Target, the putative monooxygenase YcnE: MIKIIAKNFVKKDKIEEVLKLSKELVEATVKEEGCISYEMYQDVKDNTILTMIETWENKETLTLHSQSEHFQRIVPTMSVFMEKPTEMNVYNKVL

Starting nanobody, numbered sequentially along its chain: QVQLVESGGGLVQPGRSLRLSCAASGYSISKYVMAWYRQAPGKQRELVASIWPGDFTSYADSVKGRFTISRDNGKNTVYLQMNSLKPEDTAVYYCNVLGSKYWGQGTQVTVSS

In silico complex, binder last:
């Protein structure tokens, strides 16, 4: 079981555009086999930081997600609205 | 303002090896998912390999067991070791921060007798 913390740094005037695209991404991703949870959170101190918090069954299901039509279409589209690339932290579940 | 520069492509015979490099600047690659894509003439760009923070790697089925992605955070560089090359591996290879607009210009790999 793998936890992903994907922190997005959104341009100040593009938050609504990113939220709209992220909604489509979430709706498709939660239907994937091996997706345990896939939810976006906004930082309480900086509303331009939108973090996707994800849980996947294993490395294989995460790999299939990264290859999916919705990922390959939507994530690059959102990237034009970011200040910098998405920062990732990857965790194994230990408890 | 991430910049990515690929190198190491060339013409090789089937069964031989090449090592591609992607030098990154602007940001430290240690926090990003780095990827290699390839595009053959008339085909869509496809994800070949990715390396995640903590050096977790993933591969397309067509290259699994033959290609190895790695990185050197000190040199801010990503590598693709390509062994047992086949004519089907002929493509332009691109380095990318996965899911981003940051692409290199590509390096040509041609596998031919």
């Amino acid at each position: 079981m793998i936890k992903i913390i994907a922190k997005n740094f959104v341009k100040k005037d593009k938050i609504e555009e990113v939220l709209k695209l992220s909604k489509e991404l979430v709706e498709a991703t939660v239907k994937e086999e091996g997706c345990i949870s896939y939810e976006m959170y906004q930082d309480v101190k900086d509303n331009t930081i939108l973090t996707m918090i994800e849980t996947w069954e294993n490395k294989e299901t995460l790999t299939l997600h990264s290859q999916s039509e919705h990922f390959q279409r939507i994530v690059p589209t959102m990237s034009v609205f970011m200040e910098k690339p998405t920062e990732m932290n990857v965790y194994n579940k230990v408890l | 303002q991430v910049q990515l520069v690929e190198s190491g492509g060339g013409l090789v015979q089937p069964g031989r090896s090449l090592r591609l490099s992607c030098a990154a600047s602007g940001y430290s690659i240690s926090k990003y998912v780095m990827a290699w894509y390839r595009q053959a003439p008339g085909k869509q760009r496809e994800l070949v390999a990715s390396i995640w923070p903590g050096d977790f790697t993933s591969y397309a089925d067509s290259v699994k067991g033959r290609f190895t992605i790695s990185r050197d955070n000190g040199k801010n560089t990503v590598y693709l070791q390509m062994n047992s090359l086949k004519p089907e591996d002929t493509a332009v290879y691109y380095c990318n921060v996965l899911g981003s607009k940051y692409w290199g210009q590509g390096t040509q790999v041609t596998v031919s007798s």

All structures and binding changes here come from a structure prediction model's assessment of each interface, and none is measured.

## Variant 1

W52M and Y59S both alter the binder's CDR2, where Trp52 lies against target Leu62 and Met88, and Tyr59 grazes target Gln67. The variant is predicted to bind worse, so the starting design remains the parent. Met52 keeps both partners and Ser59 makes a backbone hydrogen bond to Gln67, but framework Tyr37 loses its hydrogen bond to target Gln72. A flexible methionine may cover this hydrophobic patch less well than a ring.

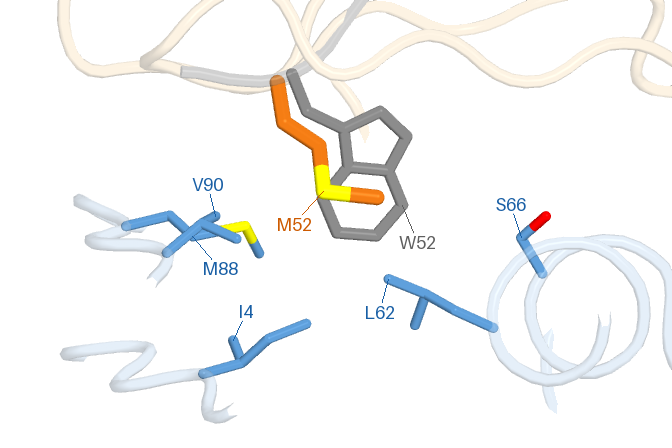
W52M near target Leu62 and Met88, with the old side chain gray, the new one orange and target residues blue. Throughout, dashed lines are the polar contacts of just the one model drawn; the text goes by what most predictions agree on, which may be fewer bonds.

## Variant 2

W52Y replaces the same tryptophan over target Leu62 and Met88, while S100G removes a CDR3 side chain that brushes target Ser79. This pair ranks higher and becomes the parent. Tyr52 adds target Val90 to its partners, and nearby binder Phe56 gains target Ile2 and Val90. Gly100 only skims target Pro76. The smaller ring plausibly lets CDR2 settle against the hydrophobic strand residues, outweighing two hydrogen bonds lost elsewhere, though either swap could contribute.

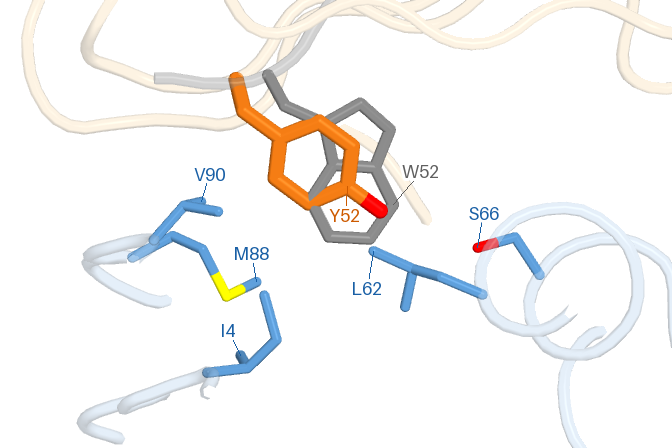
W52Y beside target Leu62, Met88 and Val90.

## Variant 3

Y27F takes the hydroxyl from a CDR1 tyrosine resting on target Pro85, and S58D replaces a CDR2 serine hydrogen-bonded to target Thr63. The result is computed to be strongly unfavorable. Asp58 preserves the hydrogen bond, but Phe27 has no lasting contact with the target. That loss, or the cost of pulling water away from an unpaired carboxylate, could be responsible.

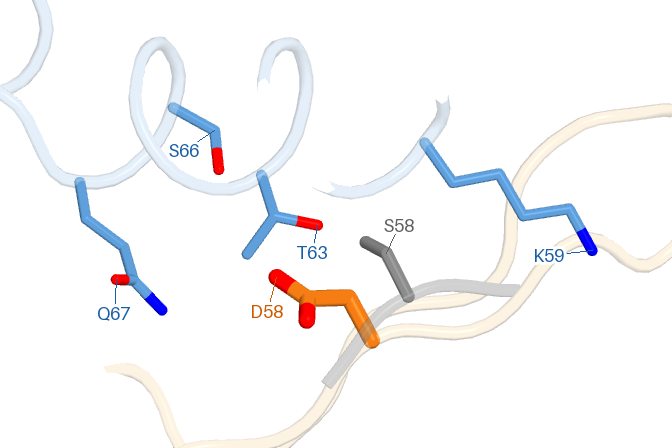
S58D with target Lys59, Thr63, Ser66 and Gln67.

## Variant 4

Y32T shrinks a CDR1 residue that spans target Pro85, Thr86 and Glu87. G99L enlarges a CDR3 glycine in light contact with target Phe71, Val75, Pro76 and Ser79. The variant ranks lower than the parent. Leu99 reaches Val75 and Thr86, but Thr32 keeps only glancing contacts. The added leucine apparently cannot replace a broad ring laid along the target's loop.

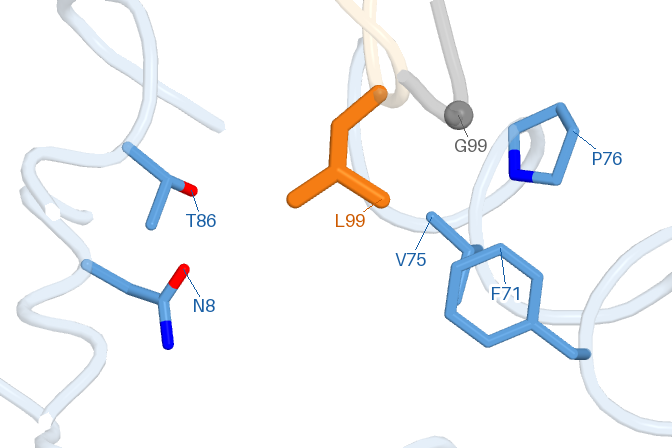
G99L among target Phe71, Val75, Pro76 and Thr86.

## Variant 5

K31T replaces a CDR1 lysine that forms a salt bridge with target Glu87, and G100S restores serine where glycine skims target Pro76. Predicted binding is worse. Thr31 retains the backbone-to-backbone hydrogen bond with target Met88 but has no charge to offer Glu87. Hydrogen bonds to target Gln72 and Ser79 return, while packing on target Ser66 disappears. The missing salt bridge is one likely cost.

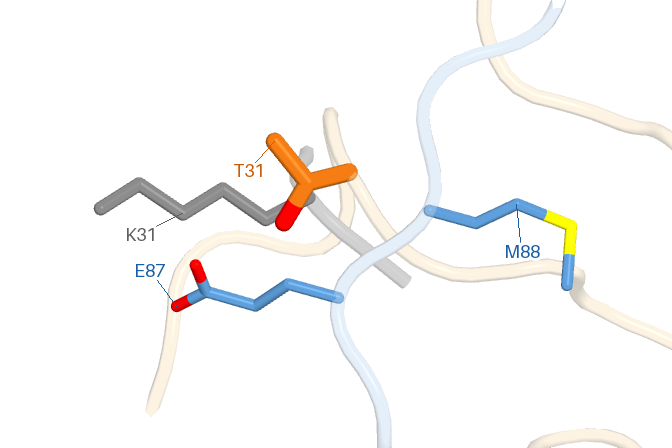
K31T next to target Glu87 and Met88.

## Variant 6

K31R changes the basic partner of target Glu87, and K101E reverses the charge of a CDR3 lysine lying on target Pro76 and Val80. Together they are computed to be unfavorable. Arg31 maintains the salt bridge, whereas Glu101 holds only Val80. This casts suspicion on the shorter, acidic residue at 101, although arginine's bulk may also matter.

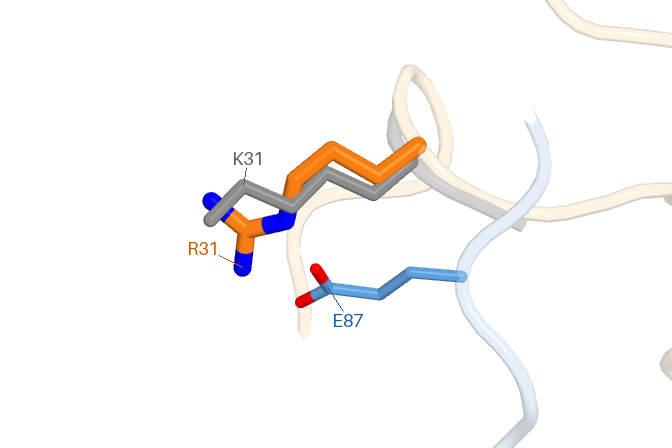
K31R facing target Glu87.

## Variant 7

Y52F removes the hydroxyl from the ring covering target Leu62, Met88 and Val90. L98I reshapes a CDR3 residue touching target Ser66 and Phe71. The variant is predicted to bind far worse. Phe52 keeps all three partners, but Ile98 loses Ser66 and binder Phe56 loses Leu62. The hydroxyl or leucine's shape may help seat the loops, but these modest contact changes hardly explain so large a drop.

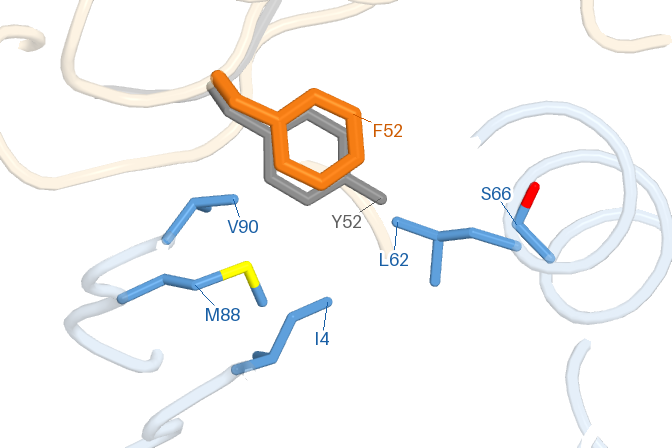
Y52F amid target Leu62, Ser66, Met88 and Val90.

## Variant 8

K31T now appears alone, again replacing the lysine paired with target Glu87. It ranks lower. Thr31 still touches Glu87, and the backbone hydrogen bond to target Met88 survives, since it needs no particular side chain. The lost salt bridge is the simplest explanation, though binder Phe56 also slips off target Val90.

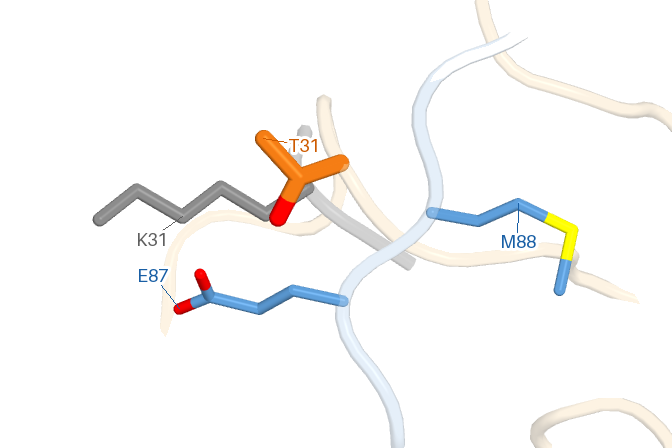
K31T with target Glu87 and Met88.

## Variant 9

Y52H puts a smaller, more polar ring in place of the tyrosine on target Leu62, Met88 and Val90. Y102F alters a CDR3 residue that just reaches target Val80. This combination ranks far lower. His52 makes only faint contact with Leu62 and Met88, and Phe102 has no stable partner. Poor coverage of the hydrophobic patch probably contributes.

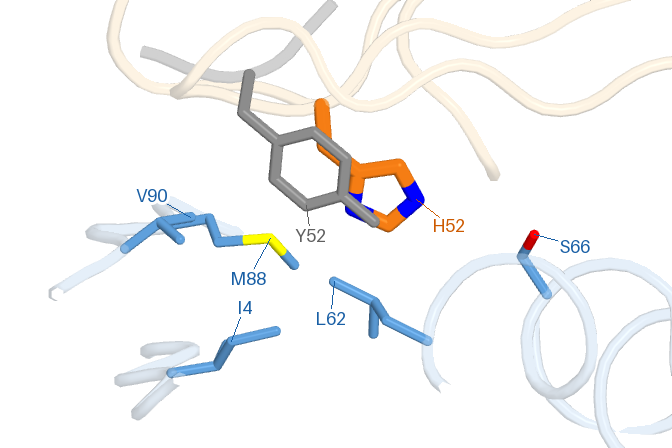
Y52H near target Leu62, Met88 and Val90.

## Variant 10

Y52F again edits the ring on target Leu62, Met88 and Val90, this time with V97M at a CDR3 valine touching target Pro85. The computed effect is highly unfavorable. Met97 stays on Pro85, but Phe52 loses Val90, and neighboring CDR2 residues lose packing on target Ile2 and a backbone hydrogen bond to target Lys59. Both variants carrying Phe52 fall sharply, suggesting that the hydroxyl matters, although neither isolates it.

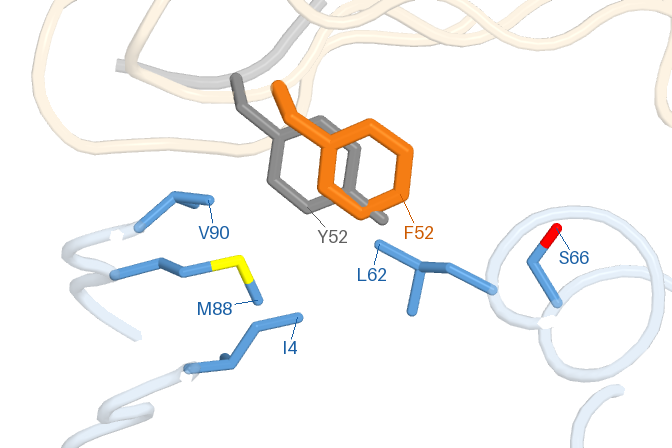
Y52F with target Ile4, Leu62, Met88 and Val90.

## Variant 11

Y52V removes the ring from target Leu62, Met88 and Val90, while G100Y adds one at the glycine near target Pro76. Binding is predicted to be much worse. Val52 reaches only Val90, and Tyr100 lies on target Pro85. Valine seems too short to bridge the target's helix and strand, and the new CDR3 contact does not appear to compensate.

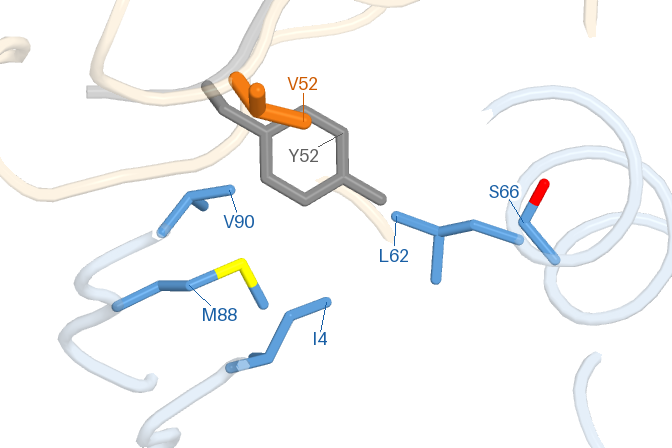
Y52V beside target Leu62, Met88 and Val90.

## Variant 12

S58T adds a methyl group to the CDR2 serine that touches and hydrogen-bonds to target Thr63. The swap is computed to be favorable and joins W52Y and S100G in the parent. Yet Thr58 only brushes Thr63 in this model, without the hydrogen bond, and binder Pro53 leaves target Met88. The contacts do not explain the gain. Threonine's preference for extended backbones might steady this stretch of the binder.

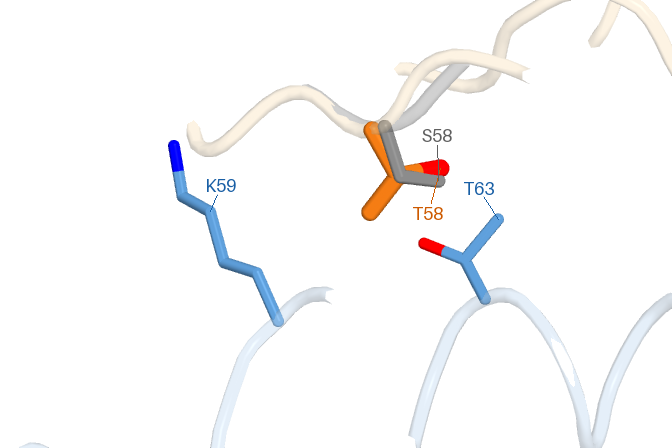
S58T alongside target Lys59 and Thr63.

## Variant 13

V33A trims a CDR1 valine on target Met88, and F56L replaces the CDR2 ring touching target Ile2, Lys59, Leu62 and Val90. The variant is predicted to bind better, and both swaps carry forward. Ala33 still meets Met88, while Leu56 keeps only Ile2 and Lys59. However, binder Tyr52 now reaches target Ile4, and binder Pro53 regains Met88. Smaller neighbors may let the tyrosine sit deeper, but neither swap can be credited alone.

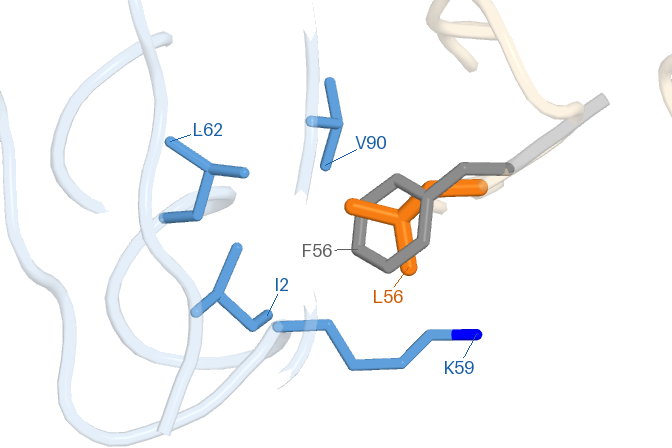
F56L among target Ile2, Lys59, Leu62 and Val90.

## Variant 14

Y32R replaces the ring along target Pro85, Thr86 and Glu87, and P53L replaces the CDR2 proline on target Met88. The pair ranks far below the new parent. Arg32 hydrogen-bonds to the Pro85 backbone and forms a salt bridge with Glu87, while Leu53 adds target Asn89. Meanwhile, binder Lys31 loses its own bridge to Glu87, and binder Tyr52 loses target Ile4. Arginine may simply displace lysine, and removing proline may loosen CDR2. New contacts can come at the expense of existing ones.

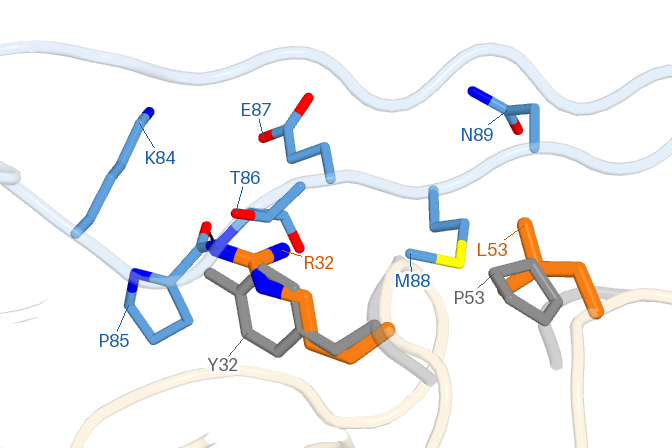
Y32R and P53L along target residues Lys84 to Asn89.

## Variant 15

Y52H replaces the tyrosine now touching target Ile4, Leu62, Met88 and Val90, and L56F restores a ring where leucine meets target Ile2 and Lys59. The outcome is computed to be unfavorable. Phe56 recovers Leu62 and Val90, but His52 holds only Val90. As in variant 9, histidine covers little of the patch, and a larger neighbor apparently cannot make up for it.

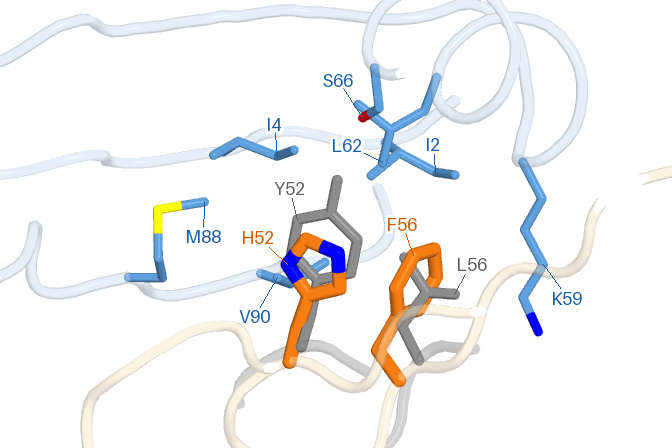
L56F and Y52H with target Ile2, Ile4, Lys59, Leu62, Met88 and Val90.

## Variant 16

L56V shortens the leucine resting on target Ile2 and Lys59. Predicted binding is essentially unchanged, and the parent keeps leucine. Val56 touches only Lys59, which suggests that the contact with Ile2 contributes little.

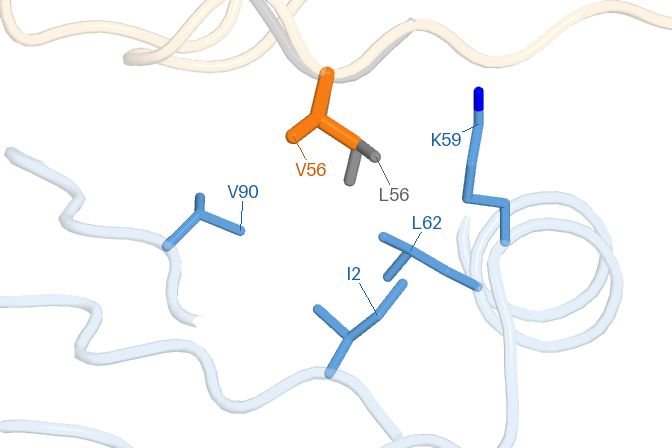
L56V near target Ile2 and Lys59.

## The final design and what the predictions favor

The best design is variant 13, which carries V33A, W52Y, F56L, S58T and S100G. It has a confidently modelled interface and is predicted to bind far better than the start.

Final sequence: QVQLVESGGGLVQPGRSLRLSCAASGYSISKYAMAWYRQAPGKQRELVASIYPGDLTTYADSVKGRFTISRDNGKNTVYLQMNSLKPEDTAVYYCNVLGGKYWGQGTQVTVSS

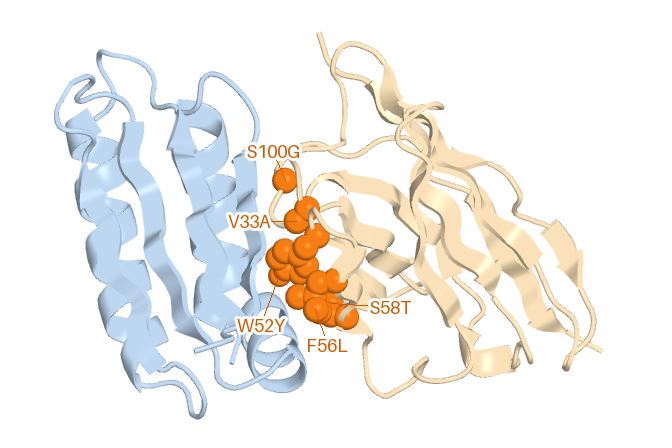
The final complex, with the target pale blue, the binder pale orange and side chains that differ from the start as orange spheres.

The predictions favor tyrosine at binder position 52, spanning the hydrophobic patch of target Ile4, Leu62, Met88 and Val90. Around it they favor modest side chains: alanine at 33 together with leucine or valine at 56, proline at 53, and threonine at 58, which rests on target Thr63 in the final model.

Along target Pro85 to Met88, the preferred CDR1 offers tyrosines at 27 and 32 and a lysine at 31 to pair with target Glu87. The preferred CDR3 keeps Val97 on target Pro85, Leu98 on target Phe71 and Lys101 on target Pro76 and Val80, with glycines at 99 and 100. Most of these preferences come from paired swaps, so they are less certain than those at 31 and 58.

The predictions argue against replacing binder Tyr52, even with phenylalanine, removing the positive charge at 31, adding a competitor for target Glu87, or giving up established aromatic contacts in exchange for bulk in CDR3.